# Side-chain replacements in a nanobody against a Massilia response regulator

The target, a response regulator receiver domain-containing protein from unclassified Massilia: MSSSPHRIALVENDLPTNRALARLLRAHGYAVDAFVSAEQLLTLAPGATFDCLLLDIDLDGMSGLALQEMLVHQGDRTPVIFITGRDHPEARQRATRLGCSSFLCKPVSSALLVAAIRSATAGLPLH

The starting binder, a nanobody (VHH): DVQLQASGGGSVQAGGSLRLSCVASQNISRLVSMGWYRQVPGSQRERVALIVRFIKEYAGSVEGRFTISRDNAKNSIYLQMNNLKPEDSAVYYCRAIGPTTYWGQGTQVTVSS

A model of the two together, with the target as the first chain:
């Protein structure tokens, strides 16, 4: 076993939720970089390579949808999974048009989250 | 250590317009995002408009009526507010986001019927 685990970027502004999700994902064997805002990810990890982005839509600065739009515009094809406390049809439609891998509503079970990540990273090599 | 000064608030009749300005004490070209938030008493502060490089993002309730813009030479952002409604009455705050968050002082907007 010489490969490294899949690397996830997590963006969630609620610190308790951020820490709980990061802990859950690490317990399932993922490498997790956790950020409290989209702006923090853009500042601290410019050009970083992730196997999947796990984004809250309802961030209090730049939204997760706006972040995905920026990445798509730049040609970044990293899979995106949205997690939201709000299942609003407009947000789901926009996420779908931008090509998200999954759109999950809070509260999300660990089984659903891990399954979504496995689906999004299917066929990606380990590091 | 970024200081933000918001101005341009006031009273206006419904259907009118106002232009808010926010001047930063330092060069804003290095900030990731800047925007406008508003708060009515007893409510949480809500995002109104945000600008990140070429992307502009608006609250659904103001889309088509409000326009955010940036002038890096003047270290300023602006909010053009057209077709104002009584629901738009609030204290408006300028915000800049980089590694940390900076808030300006509020400016009152009052829209009468």
């Amino acid at each position: 076993m010489s490969s490294s685990p899949h690397r996830i970027a997590l963006v969630e502004n609620d610190l308790p939720t951020n820490r709980a999700l990061a802990r859950l994902l690490r317990a399932h064997g993922y490498a997790v970089d956790a950020f409290v805002s989209a702006e923090q990810l853009l500042t601290l990890a410019p050009g970083a390579t992730f196997d999947c982005l796990l984004l809250d839509i309802d961030l209090d600065g730049m939204s997760g949808l706006a972040l995905q739009e920026m990445l798509v515009h730049q040609g970044d094809r990293t899979p995106v999974i949205f997690i939201t406390g709000r299942d609003h049809p407009e947000a789901r439609q926009r996420a779908t048009r931008l090509g998200c891998s999954s759109f999950l509503c809070k509260p999300v079970s660990s089984a659903l989250l891990v399954a979504a990540i496995r689906s999004a990273t299917a066929g990606l090599p380990l590091h | 250590d970024v200081q933000l000064q918001a101005s341009g608030g006031g009273s206006v009749q419904a259907g009118g317009s106002l232009r808010l300005s926010c001047v930063a004490s330092q060069n804003i070209s290095r900030l990731v995002s800047m925007g406008w938030y508003r708060q009515v008493p007893g409510s949480q502060r809500e995002r109104v408009a945000l600008i990140v490089r070429f992307i502009k993002e608006y609250a659904g309730s103001v889309e088509g009526r409000f326009t955010i813009s940036r002038d890096n030479a003047k270290n300023s952002i602006y909010l053009q507010m057209n077709n104002l409604k009584p629901e738009d009455s609030a204290v408006y705050y300028c915000r800049a986001i980089g590694p940390t968050t900076y808030w300006g002082q509020g400016t009152q907007v009052t829209v009468s019927s």

The site comprised target helix residues E39, Q40, L42, T43, A66, E69, M70, H73 and R94, with S37 and the stretch from L59 to S63 in loops. Numbering is sequential along each chain and follows no antibody scheme.

In the starting binder's CDR1, V32 lay against target E39 and L42, and S33 hydrogen-bonded to that same glutamate. Framework residues Y37 and R47 bonded to the target backbone at D60 and G61, respectively. From CDR2, L50, V52, F54 and I55 covered target G61, M62, E69, M70 and H73, while E57 hydrogen-bonded to target S63. In CDR3, R95 formed a salt bridge with target D60, and I97 rested on target E39.

All structures and binding outcomes here were predicted by computer, not measured. Each mutant was made from, and compared with, the best design so far, called the parent.

## R53Y/I55Y/I97M

R53Y/I55Y/I97M was predicted to impair binding. Y53 settled on target M70, and M97 reached target G61 as well as E39. Y55, however, gave up the isoleucine's packing on target E69 and M70 for contact with A66 and a hydrogen bond to R94. Binder L50 and V52 each lost some packing, and E57 lost its bond to the target S63 backbone, suggesting that the new side chains fitted at their neighbours' expense. The starting design remained the parent.

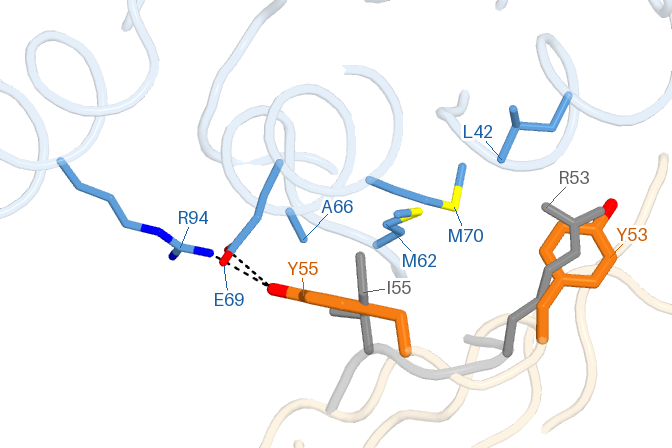
I55Y and R53Y are shown near target A66, E69, M70 and R94, with old side chains gray, new ones orange and target residues blue. In every panel, a dashed line is a polar contact in that particular model; the text counts only contacts that most of the models share.

## F54M/I55M/I97V

The F54M/I55M/I97V mutant also came out behind in the prediction. F54 had covered target M70 and H73, whereas M54 found no lasting partner; M55 and V97 preserved the earlier packing. Binder R53 gained a bond to the target L42 backbone, and R95 switched its salt bridge from target D60 to E39. Either the lost packing or that switch could have contributed.

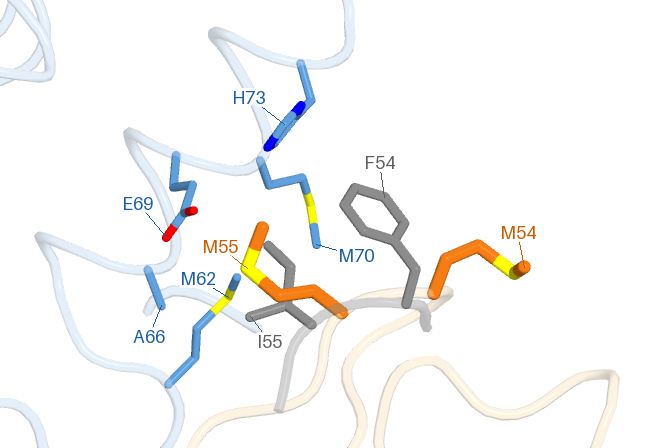
I55M and F54M are shown with target A66, E69, M70 and H73.

## E57R

On its own, E57R was expected to reduce affinity sharply. The glutamate had hydrogen-bonded to both the side chain and the backbone of target S63, and the mutant could not be placed reliably on the target. Arginine cannot accept hydrogen bonds as a carboxylate does, and its positive charge would probably be unwelcome near target R94.

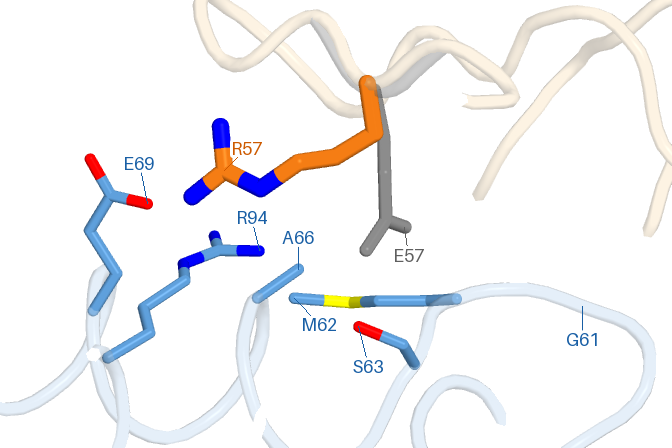
E57R is laid onto the parent's pose beside target S63, A66 and R94.

## L50Q/I97S/G98R

L50Q/I97S/G98R was predicted to diminish binding greatly. In the parent, L50 lay over target G61 and M62, I97 leaned on target E39, and G98 only grazed it. No dependable complex emerged for the mutant. A polar amide may be a poor substitute for leucine against methionine, but no replacement could be singled out.

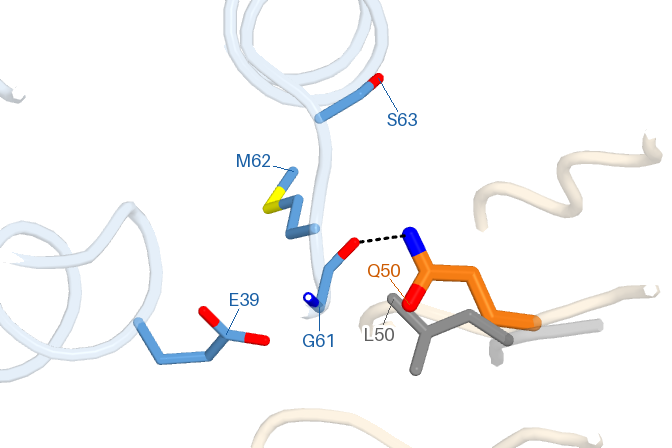
L50Q is shown with target E39, G61, M62 and S63.

## L50G/F54L/I97V

The prediction put L50G/F54L/I97V far behind the parent, with no convincing binding mode. Glycine removed the side chain that had covered target G61 and M62, leucine replaced the ring on target M70 and H73, and valine shortened the side chain at target E39. The combined loss of nonpolar surface was a plausible cause.

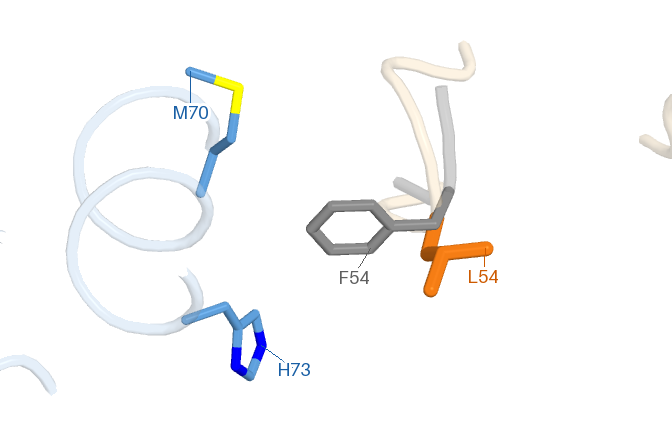
F54L appears beside target M70 and H73.

## V32D/F54P/I55L

V32D/F54P/I55L was expected to reduce affinity severely, and its position on the target was uncertain. V32 had touched target E39 and L42, so an aspartate there would face a like charge and a hydrophobic side chain. That mismatch may have mattered, although the other replacements also altered the binder surface facing target E69, M70 and H73.

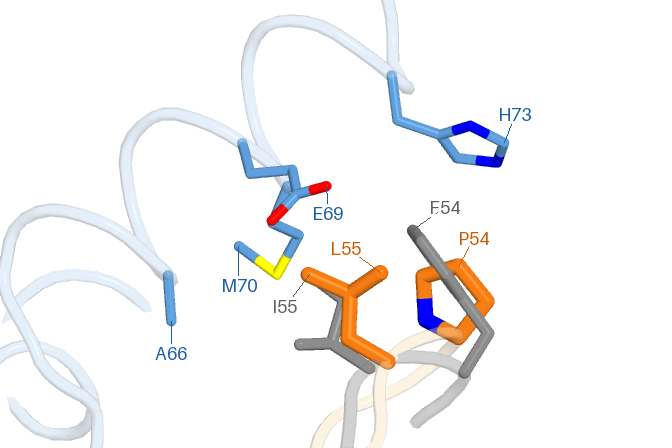
I55L and F54P are drawn with target A66, E69, M70 and H73.

## S33T/L50R/I55L

S33T/L50R/I55L was predicted to impair binding badly and gave no trustworthy pose. Threonine kept a hydroxyl but added a methyl group where S33 had bonded to target E39, and leucine reshaped the side chain facing target E69 and M70. Arginine in place of L50 was chemically the harshest change, since it could bury a charge against target G61 and M62.

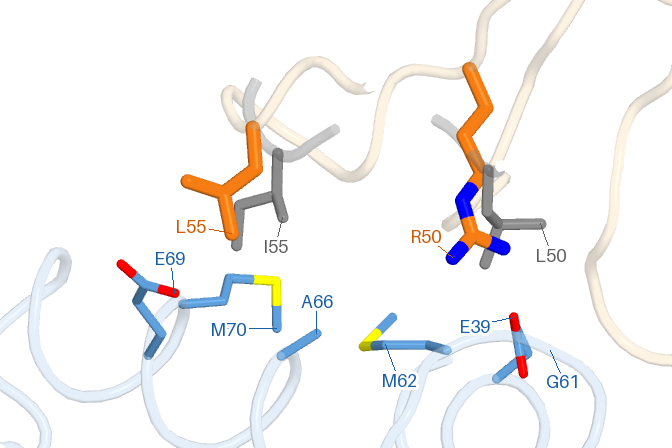
I55L and L50R are shown near target G61, M62, E69 and M70.

## L50Y/V52F/F54T

The L50Y/V52F/F54T mutant came out far behind in the prediction. Y50 kept the leucine's packing and bonded to target E39, F52 exchanged target M70 for E39, and T54 lost hold of target M70 and H73. The whole binder shifted, breaking the bonds from its Y37 and E57 to the target backbone at D60 and S63. The new rings had probably levered it out of register.

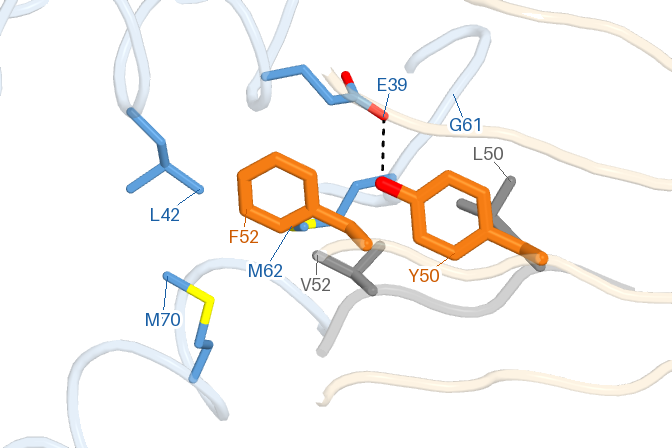
L50Y and V52F appear with target E39, G61, M62 and M70.

## P99E

The single replacement P99E was predicted to diminish binding. Proline had only brushed target T43, and glutamate made no stable contact, yet binder R95 lost its salt bridge to target D60. The effect may have been indirect, through a looser CDR3 or added negative charge near an already acidic site.

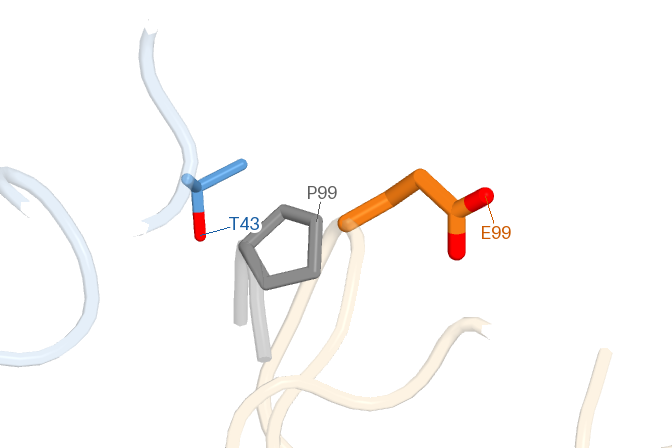
P99E is shown beside target T43.

## V32H/F54A/E57V

V32H/F54A/E57V was expected to reduce affinity greatly, and no reliable complex was found. V57 lacked the carboxylate that had bonded to target S63, A54 lacked the ring that had covered target M70 and H73, and H32 brought bulk toward target E39 and L42. The result agreed with E57R in suggesting a need for the glutamate, without isolating it.

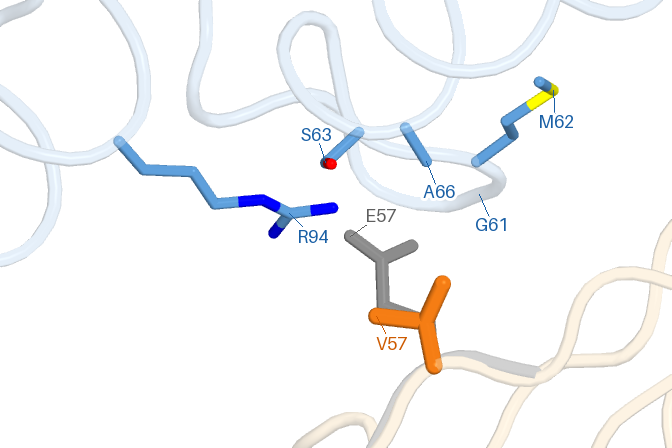
E57V is superimposed on the parent's pose near target M62, S63 and R94.

## S33D/R53I/F54L

S33D/R53I/F54L fell far behind in the prediction and had no well-defined pose. R53 had scarcely reached target M70, while F54 had lain on target M70 and H73. The likeliest difficulty was S33D, which turned a hydrogen-bond partner of target E39 into a repelling charge, though the accompanying replacements left that unproven.

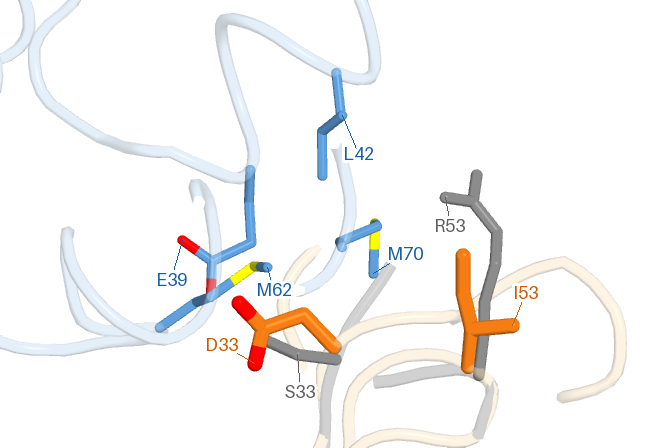
R53I and S33D are laid onto the parent's pose with target E39, L42 and M70.

## V32R/V52W/I97R

V32R/V52W/I97R was predicted to impair binding severely. V32 and I97 had both rested on target E39, so arginines might seem complementary, but the mutant could not be positioned with confidence. Such long side chains may not have fitted, and tryptophan may have crowded the space that V52 had filled against target M62 and M70.

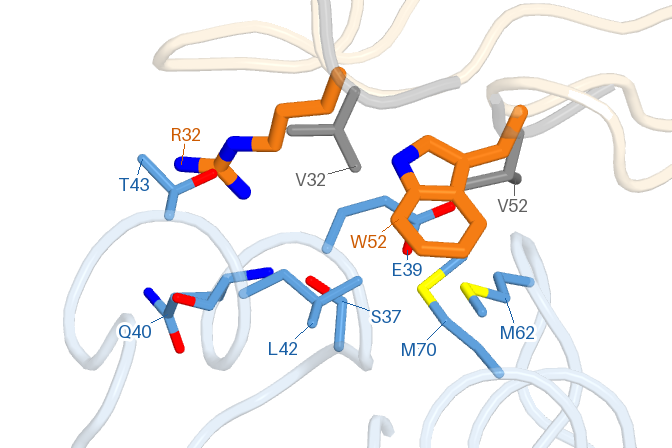
V32R and V52W are overlaid on the parent's pose near target E39, L42, M62 and M70.

## R53N

R53N was predicted to improve binding, and this mutant became the parent. Like the arginine, N53 only skimmed target M70. The gain appeared elsewhere, as a salt bridge between binder E57 and target R94. Removing a long, positive side chain may have let CDR2 settle differently, since the contacts of position 53 itself offered no explanation.

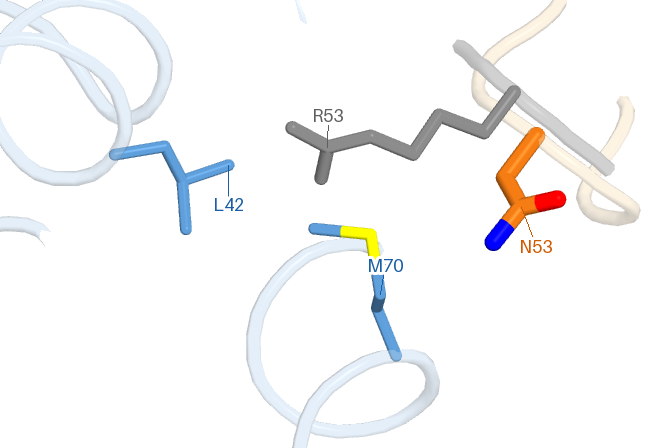
R53N is drawn with target L42 and M70.

## V52T/F54Y/I55L

V52T/F54Y/I55L left predicted binding about unchanged, so the R53N parent stayed. In that parent F54 lay on target H73 alone, and Y54 added target M70. In exchange, T52 and L55 lost their packing on that methionine, T52 hardly reached target M62, and binder E57 lost its bridge to target R94. Gains and losses may have cancelled.

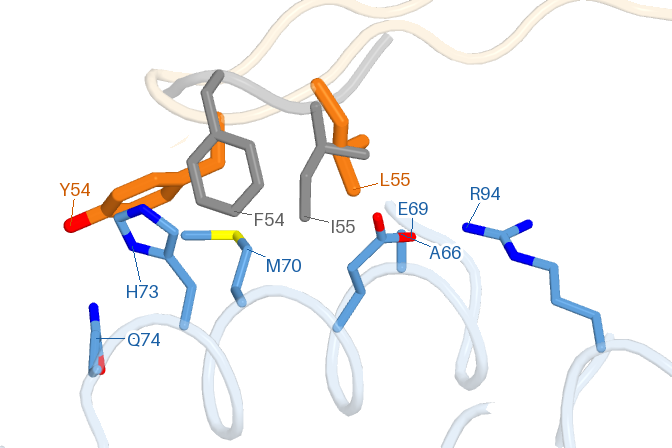
I55L and F54Y are shown with target A66, E69, M70 and H73.

## F54L/R95H/G98A

F54L/R95H/G98A was expected to reduce affinity steeply and yielded no credible pose. R95 had held target D60 through a salt bridge and a backbone hydrogen bond, which a shorter, mostly neutral histidine was unlikely to reproduce. The mutant also changed F54, on target H73, and G98, at the fringe of target E39 and T43, so the cause remained uncertain.

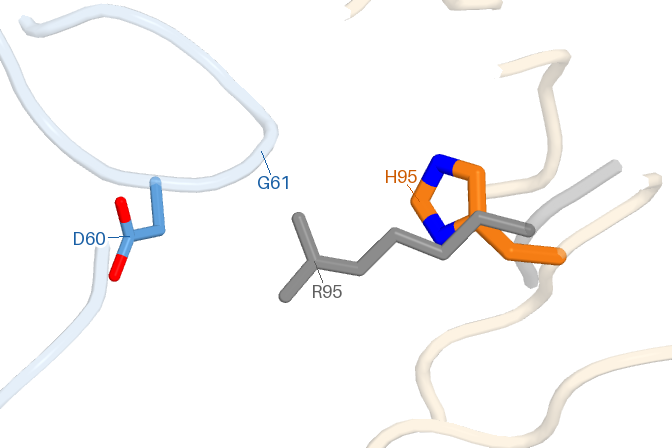
R95H appears beside target D60 and G61.

## V52A/I55V/G98A

V52A/I55V/G98A came out ahead in the prediction and was carried forward along with N53. A52 kept target M62 but released M70, V55 retained the isoleucine's contacts with target A66, E69 and M70, and A98 had no persistent partner. Elsewhere, binder V32 gained packing on target L42, F54 on target M70, and P99 on target Q40. Smaller CDR2 side chains may have allowed a closer fit, although A98 could also have adjusted CDR3.

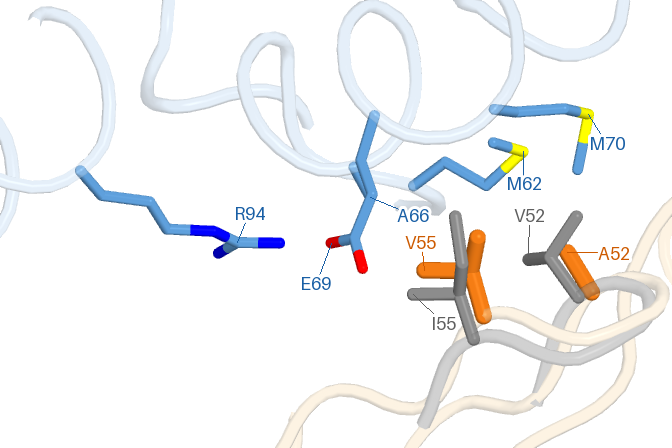
I55V and V52A are drawn with target M62, A66, E69 and M70.

## N53G/F54P/I97S

N53G/F54P/I97S was predicted to boost binding further and became the parent. G53 still only grazed target M70, P54 kept target H73 but lost M70, and S97 took over the packing on target E39. Binder R95 lost its bonds to target D60, and E57 its packing on target A66. These contacts did not explain the gain; perhaps glycine and proline suited the CDR2 turn. F54P and I97S had each appeared in mutants predicted to bind far worse, a warning against judging a replacement by its group.

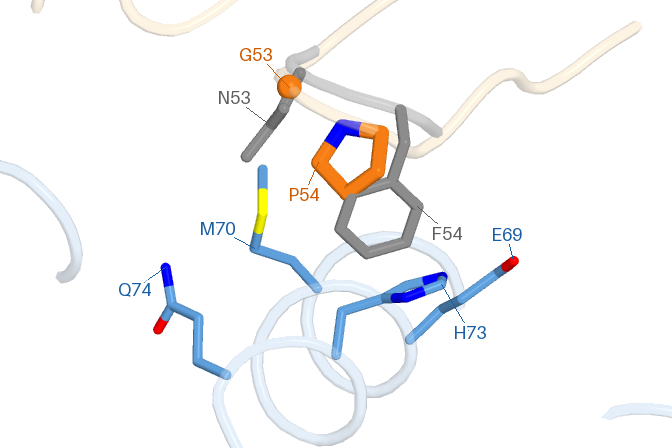
F54P and N53G are shown near target E69, M70, H73 and Q74.

## V32L/V55T/R95N

V32L/V55T/R95N was predicted to diminish binding drastically, leaving no reliable pose, and the parent was kept. Leucine enlarged the side chain facing target E39 and L42, and threonine put a hydroxyl where V55 had met target A66, E69 and M70. R95 by then made only glancing contact with target E39, D60 and G61, but its charge may still have helped.

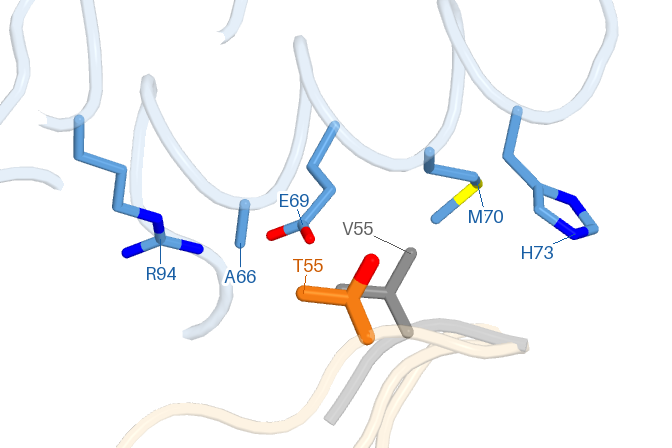
V55T appears with target A66, E69, M70, H73 and R94.

## The resulting design and what the target wants

The best design carried V52A/R53G/F54P/I55V/I97S/G98A relative to the start. It came out far ahead of the starting design in the prediction, with a confidently modelled interface.

Its sequence: DVQLQASGGGSVQAGGSLRLSCVASQNISRLVSMGWYRQVPGSQRERVALIAGPVKEYAGSVEGRFTISRDNAKNSIYLQMNNLKPEDSAVYYCRASAPTTYWGQGTQVTVSS

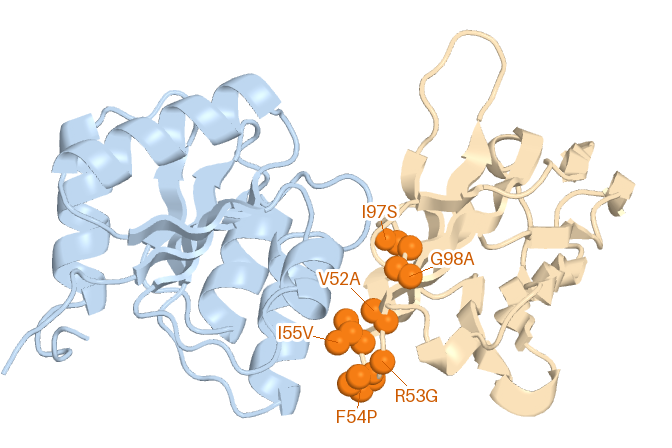
The whole final complex is shown with the target pale blue, the binder pale orange and side chains that differ from the start as orange spheres.

The predictions favored a binder with polar anchors along the target's L59–S63 loop. The clearest was glutamate at binder position 57, which bonded to target S63 and paired with target R94. Binder Y37 and R47 held the loop's backbone, though neither was varied. Binder R95 seemed worth keeping: its salt bridge proved dispensable, yet both mutants that replaced it fell far behind.

Around target E39, L42, G61 and M62, the predictions favored the binder's compact V32, small hydrogen-bonding S33 and aliphatic L50. Every mutant altering these did much worse, though always with other replacements present. Serine sufficed at binder position 97, and proline was preferred to glutamate at 99.

Toward target M62 and the A66–H73 helix, the favored CDR2 was small and nonpolar, with alanine at 52, glycine and proline at 53 and 54, and valine at 55. The predictions argued against aromatic bulk at binder position 52, acidic side chains facing target E39, and reversing the charge of binder E57.